# Mutating a nanobody against a Methylovulum DUF3168 domain-containing protein

Target, a DUF3168 domain-containing protein from Methylovulum (possibly a single domain of it): MAPDLMLETVAWSFKEPLPDSPAALIDAISVYYAEINAPEPFDKALLASTSPFKHLAVRYKCWLPQTNEQNQVLEWGMVEMTASIDGDGKWLTYADILWQLHKAVYPYLKNTDHHYFEGLELTGESPEGATEYTVWLGS

Starting binder, a 117-residue nanobody: QVQLQESGGGLVQAGGSLRLSCAASGSIDSNFLLGWYRQAPGKQRELVAVILNNQTAYADSVKGRFTISRDNAKNTVYLQMDSLRPEDTAVYYCNALNLENLERNYWGQGTQVTVSS

The site comprised target strand residues, including Tyr60, Leu64, Pro65, Thr67 and Met81 to Ser84, together with the helical Ala104 and Tyr108. The binder's CDR2 loop lay along the Met81 stretch and reached the helical residues, while its CDR3 leucines met target Pro65, Trp76 and Tyr108. Numbering is sequential along each chain rather than by an antibody scheme.

All structures and effects on binding described here came from computational prediction, not laboratory measurement. Each mutant was made from, and compared with, the best design up to that point, called the reference.

## 1. Glutamate in place of Leu97

Carrying glutamate in place of Leu97, the binder was predicted to hold the target more weakly than the starting design did. This CDR3 leucine had rested against target Pro65, whereas the mutant could not be placed reliably. A charged group probably made a poor partner for the nonpolar proline ring, and leucine stayed.

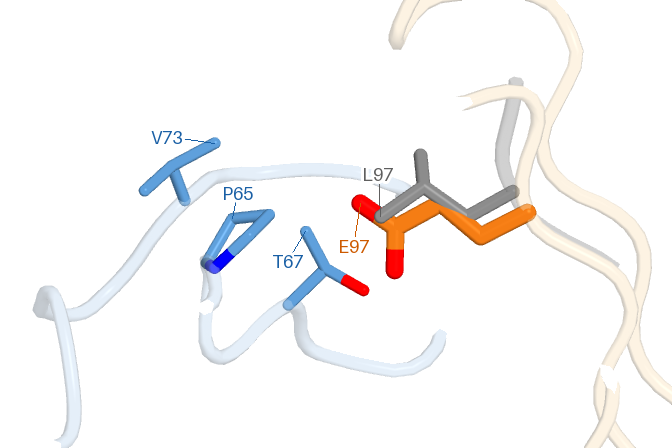
Glutamate (orange, the new side chain) in place of binder Leu97 (gray, the old one), with target Pro65, Thr67 and Val73 in blue. These views use one predicted model apiece and draw its polar contacts as dashes; a bond that most other predictions lack is treated as absent in the text.

## 2. Valine in place of Thr56

With valine in place of Thr56, predicted affinity was neither raised nor lowered appreciably. Both residues joined CDR2 to target Thr82 by a hydrogen bond between backbones, so the threonine hydroxyl appeared dispensable. The reference was unchanged.

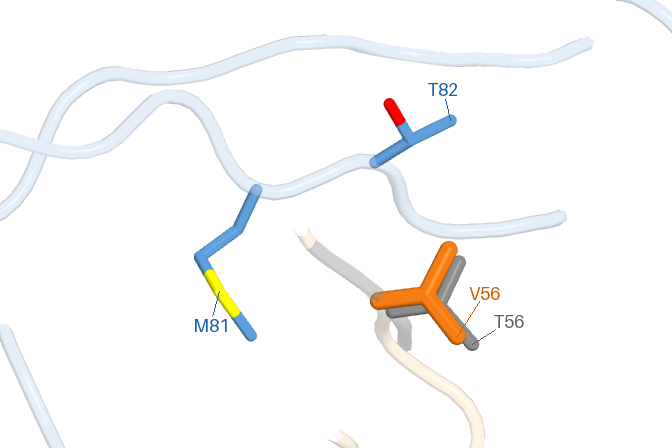
Valine in place of binder Thr56, with target Met81 and Thr82.

## 3. Isoleucine in place of Thr56

Versus the reference, the mutant with isoleucine in place of Thr56 was predicted to be the stronger binder. The backbone bond to target Thr82 persisted. Elsewhere, binder Asn105 gained a backbone hydrogen bond to target Asn71, and binder Leu99 left target Pro65. Isoleucine suits an extended backbone, but so do valine and threonine, and the local contacts did not explain the gain. Ile56 was carried forward.

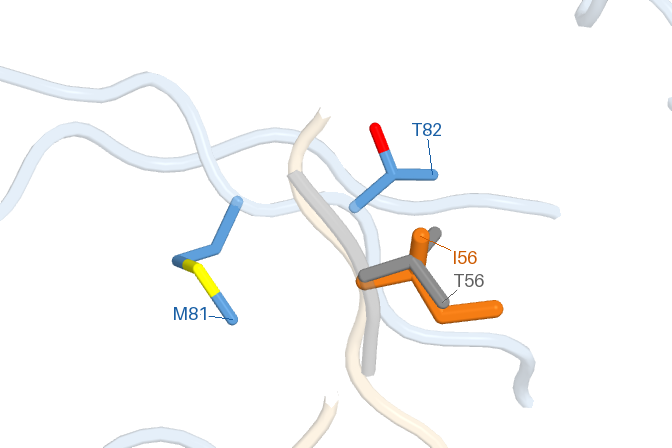
Isoleucine in place of binder Thr56, with target Met81 and Thr82.

## 4. Isoleucine in place of Ala57

Carrying isoleucine in place of Ala57, the binder formed a far weaker modelled interaction than the reference. The alanine methyl group in CDR2 had sat against target Met81, and the mutant had no dependable binding geometry. There was probably too little room for a branched side chain, and the mutation was dropped.

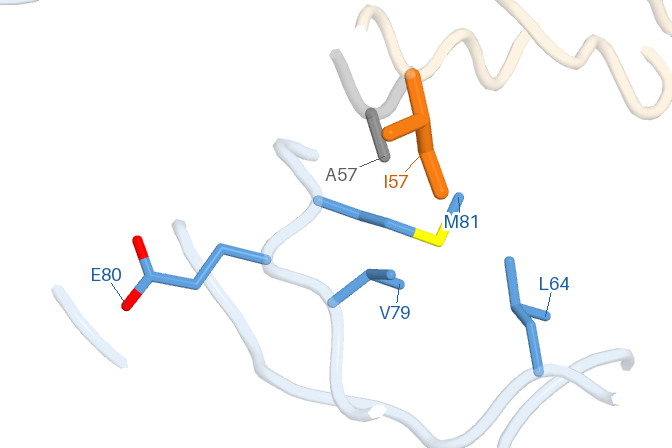
Isoleucine in place of binder Ala57, with target Leu64, Val79, Glu80 and Met81.

## 5. Threonine in place of Gln55, proline in place of Ile56

With threonine in place of Gln55 and proline in place of Ile56, computed affinity fell far below that of the reference. Binder Gln55 had lain against target Tyr60, Ala83 and Ala104, hydrogen bonding to Tyr60 and the Ala104 backbone. No convincing complex emerged for the mutant. Threonine may have been too short for those bonds, and proline lacks the amide hydrogen used in strand pairing, but the two effects could not be separated. Neither mutation was kept.

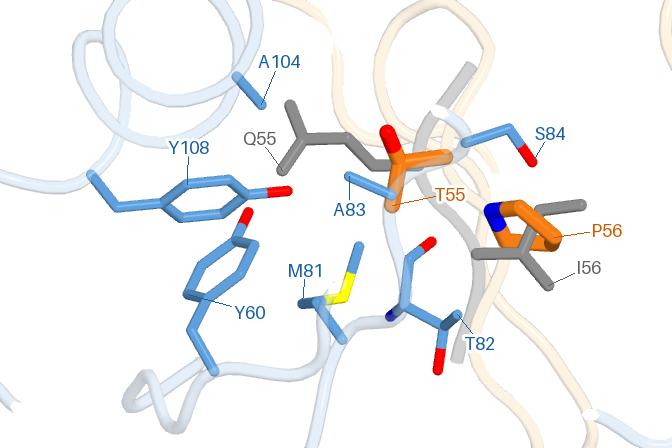
Threonine and proline in place of binder Gln55 and Ile56, overlaid on the earlier pose, with target residues including Tyr60, Thr82 and Ala104.

## 6. Asparagine in place of Gln55

Versus the reference, the mutant with asparagine in place of Gln55 was predicted to bind far more strongly. The shorter amide preserved glutamine's hydrogen bonds and its packing with target Tyr60, Ala83 and Ala104. Next door, binder Asn54 settled against target Ser84 and bonded to it backbone to backbone, although binder Asn105 lost its bond to target Asn71. Removing a methylene may have drawn CDR2 closer to the target strand. Asn55 entered the reference.

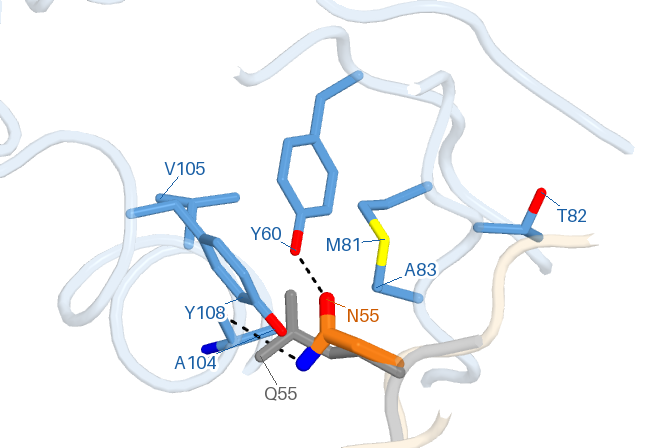
Asparagine in place of binder Gln55, with target residues including Tyr60, Ala83 and Ala104.

## 7. Tryptophan in place of Asn55, tyrosine in place of Leu99

Carrying tryptophan in place of Asn55 and tyrosine in place of Leu99, the binder had a much weaker predicted interaction than the reference. Asn55 had bridged target Tyr60 and Ala104, and Leu99 in CDR3 had leaned on target Tyr108. The mutant's position was uncertain. An indole ring plausibly overfilled the space occupied by the small amide, though the tyrosine may also have contributed. Both were discarded.

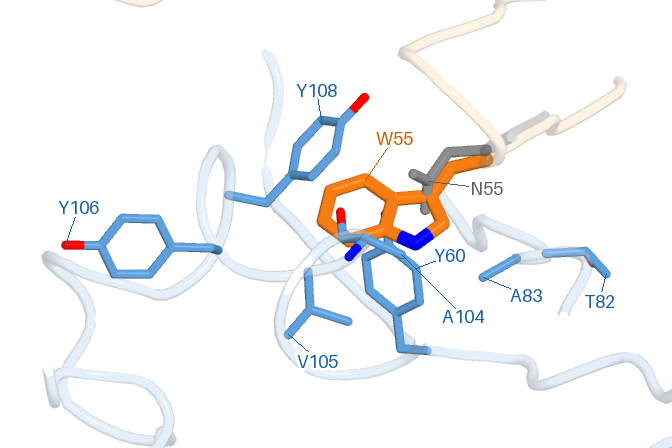
Tryptophan in place of binder Asn55, overlaid on the earlier pose, with target residues including Tyr60, Ala83, Ala104 and Tyr108.

## 8. Tyrosine in place of Leu102

Tyrosine in place of Leu102 left expected affinity about level with the reference. Either side chain at this CDR3 position lay against target Pro65 and Trp76, suggesting that the patch accepted aliphatic and aromatic partners alike. Leucine was retained.

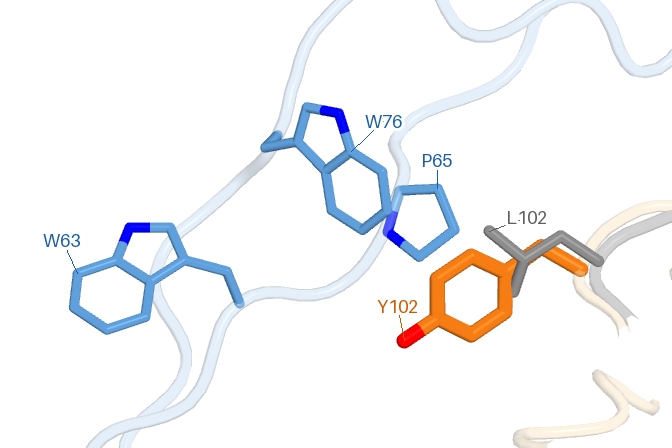
Tyrosine in place of binder Leu102, with target Trp63, Pro65 and Trp76.

## 9. Glycine in place of Ala57

Versus the reference, the mutant with glycine in place of Ala57 was computed to be the stronger binder. Alanine had pressed on target Met81, while glycine only grazed Met81 and Glu80. However, binder framework residue Lys63 gained a salt bridge to target Glu80, and binder Leu99 reached target Pro107. Losing the methyl group, or gaining backbone freedom, may have let the nanobody seat itself better. Gly57 was adopted.

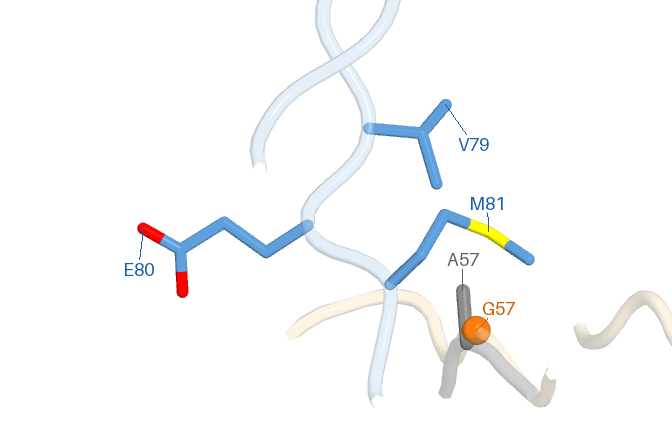
Glycine in place of binder Ala57, with target Val79, Glu80 and Met81.

## 10. Tyrosine in place of Gly57, alanine in place of Asn105

Carrying tyrosine in place of Gly57 and alanine in place of Asn105, the binder was predicted to interact far more weakly than the reference. Gly57 had skimmed target Glu80 and Met81, and Asn105 in CDR3 had met target Asn71 through packing and a backbone hydrogen bond. The mutant found no reliable placement. Crowding at position 57 would agree with the isoleucine result there, but the alanine's share was unknown. The reference stood.

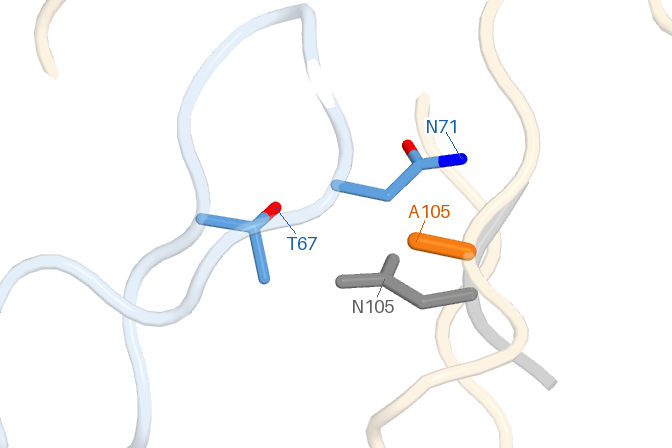
Alanine in place of binder Asn105, with target Thr67 and Asn71.

## 11. Aspartate in place of Asn101

With aspartate in place of Asn101, modelled affinity was essentially that of the reference. Neither residue at this CDR3 position touched the target consistently, which probably explained the tolerance of a new charge. Binder Gln44 picked up a contact with target Leu74 without evident benefit, and the mutation was not kept.

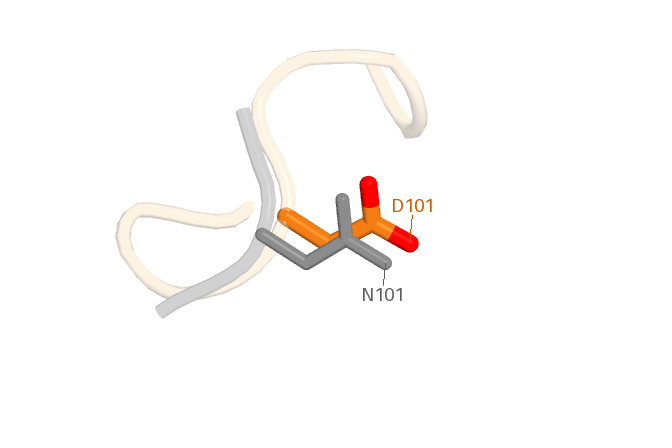
Aspartate in place of binder Asn101, with no target residue near enough to draw.

## 12. Arginine in place of Gly57

Versus the reference, the mutant with arginine in place of Gly57 was expected to be a far weaker binder. Glycine had brushed target Glu80 and Met81, and with arginine no well-defined complex formed in the model. The cost of fitting a long side chain beside the strand apparently outweighed any attraction to Glu80. Glycine stayed.

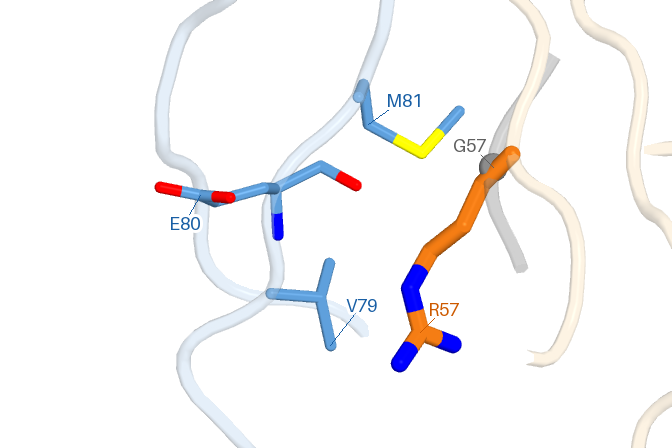
Arginine in place of binder Gly57, with target Val79, Glu80 and Met81.

## 13. Isoleucine in place of Asn54, glutamine in place of Glu100

Carrying isoleucine in place of Asn54 and glutamine in place of Glu100, the binder made a far weaker computed interaction than the reference. Ile54 kept the backbone bond to target Ser84 but shifted its packing from Ser84 to target Ala104, and binder Asn55 lost touch with target Ala83. In CDR3, the salt bridge from Glu100 to target Lys110 gave way to faint contact with Lys110 and Asn111. The lost charge pair, the disturbed CDR2 or both could have been responsible. Neither mutation was retained.

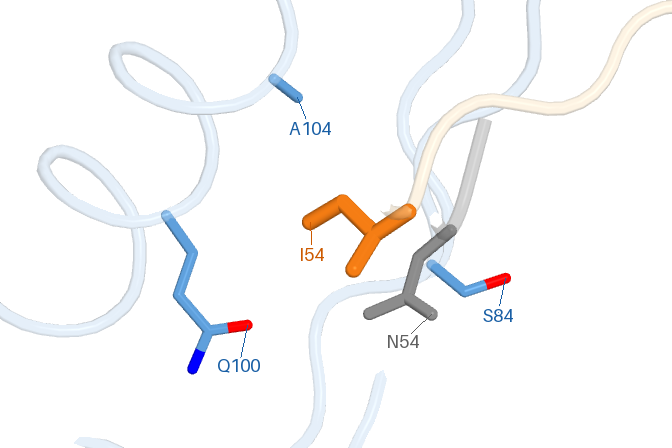
Isoleucine in place of binder Asn54, with the target's Ser84, Gln100 and Ala104.

## 14. Tyrosine in place of Asn55, leucine in place of Ile56

Tyrosine in place of Asn55, with leucine in place of Ile56, lowered predicted affinity sharply. The reference residues had hydrogen bonded to target Tyr60 and Thr82 respectively, whereas the mutant could not be positioned with confidence. A ring at position 55 again seemed too bulky, although leucine's weaker preference for strands may have mattered too. The pair was set aside.

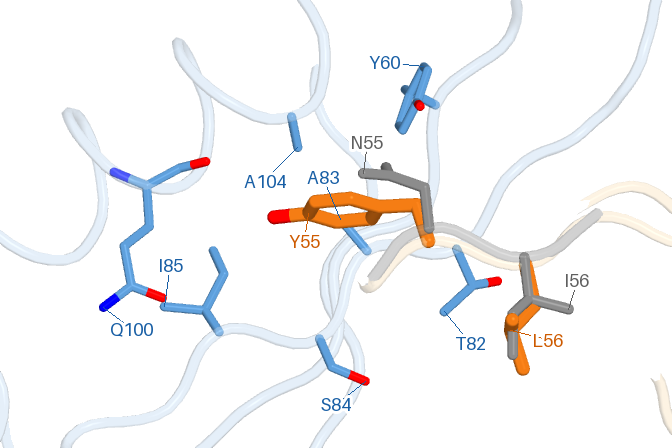
Tyrosine and leucine in place of binder Asn55 and Ile56, overlaid on the earlier pose, with target residues including Tyr60, Thr82, Ala83 and Ala104.

## 15. Glutamine in place of Leu52, serine in place of Asn105

Versus the reference, the mutant with glutamine in place of Leu52 and serine in place of Asn105 was predicted to bind more strongly. In CDR2, Gln52 exchanged leucine's packing against target Pro107 and Tyr108 for a hydrogen bond to Tyr108. Ser105 kept the backbone bond to target Asn71, gave up packing there, and hydrogen bonded to target Thr67.

Elsewhere, binder Asn55 traded contact with target Ala83 for Met81, binder Trp107 met target Glu69 but lost a hydrogen bond to Asn71, and binder Glu100 lost its salt bridge to target Lys110. The new polar contacts may have outweighed the losses, though neither mutation could be credited alone. Both were carried forward.

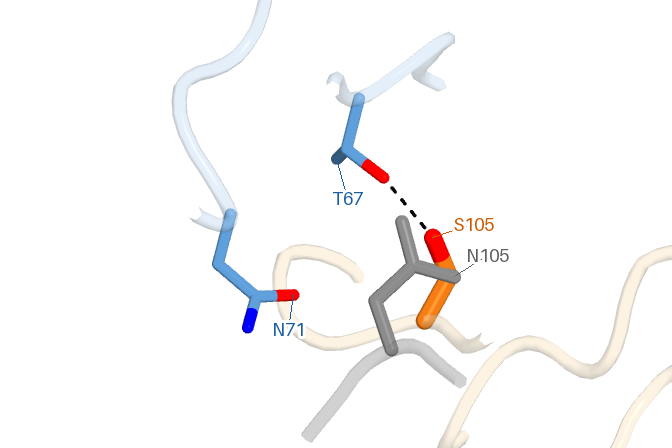
Serine in place of binder Asn105, with target Thr67 and Asn71.

## 16. Glutamate in place of Leu33

Carrying glutamate in place of Leu33, the binder formed a weaker modelled interaction than the reference. Like leucine, this CDR1 glutamate lay against target Leu64 and Tyr108. It also hydrogen bonded to Tyr108, but binder Gln52 lost its own bond to that tyrosine, and binder Trp107 parted from target Glu69. The mutation probably put a charge in nonpolar surroundings while merely swapping hydrogen bond partners. Leucine remained.

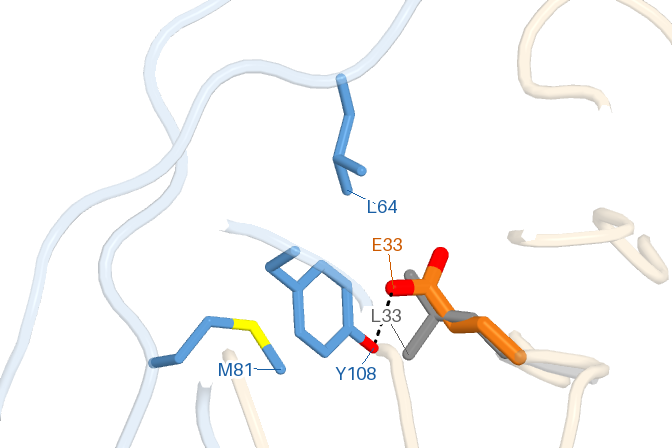
Glutamate in place of binder Leu33, with target Leu64, Met81 and Tyr108.

## 17. Arginine in place of Gly57

Arginine in place of Gly57, now alongside binder Gln52 and Ser105, greatly lowered predicted affinity relative to the reference. Glycine had made only glancing contact with target Val79, Glu80 and Met81, and the mutant again lacked a trustworthy bound arrangement. Space beside the strand apparently remained tight, and glycine was kept.

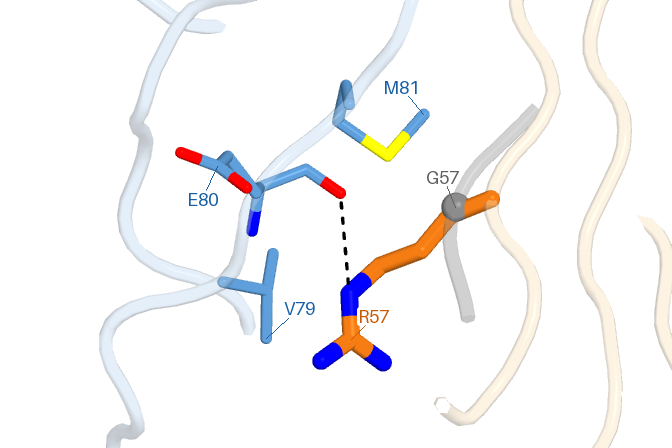
Arginine in place of binder Gly57, beside target Val79, Glu80 and Met81.

## The resulting design and what the target favored

The best design was mutant 15: QVQLQESGGGLVQAGGSLRLSCAASGSIDSNFLLGWYRQAPGKQRELVAVIQNNNIGYADSVKGRFTISRDNAKNTVYLQMDSLRPEDTAVYYCNALNLENLERSYWGQGTQVTVSS

It differed from the start by Gln52, Asn55, Ile56, Gly57 and Ser105. It was predicted to bind far more strongly than the starting nanobody, with a confidently modelled interface.

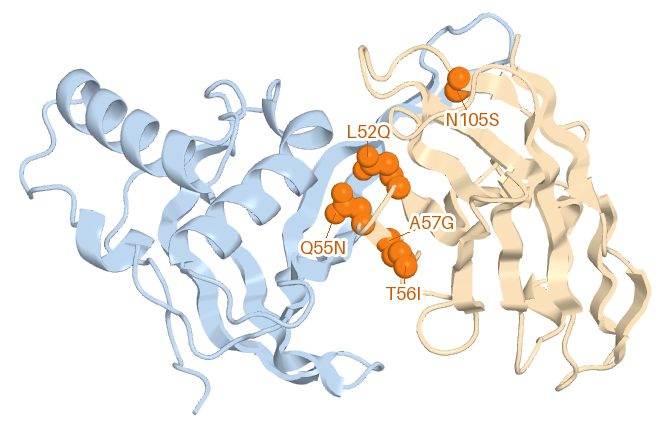
The whole final complex, with the target in pale blue, the binder in pale orange and side chains that differ from the start as orange spheres.

The predictions favored a CDR2 fitted closely to the target strand, with the backbones of binder Asn54 and Ile56 bonded to target Ser84 and Thr82. The preferred residues were a short amide at position 55, reaching target Tyr60 and the Ala104 backbone, isoleucine at 56, and glycine at 57, which came with a salt bridge from binder Lys63 to target Glu80.

Around that core, they favored leucines at binder positions 33 and 97, against target Leu64, Tyr108 and Pro65, while position 102 accepted leucine or tyrosine. Polar Gln52 and Ser105 were favored as a pair, bonding to target Tyr108 and Thr67. The predictions argued against bulk at binder position 57 and glutamate at 33 or 97. Aromatic rings at 55, proline at 56, and isoleucine at 54 with glutamine at 100 also looked best avoided, though that evidence came only from double mutants.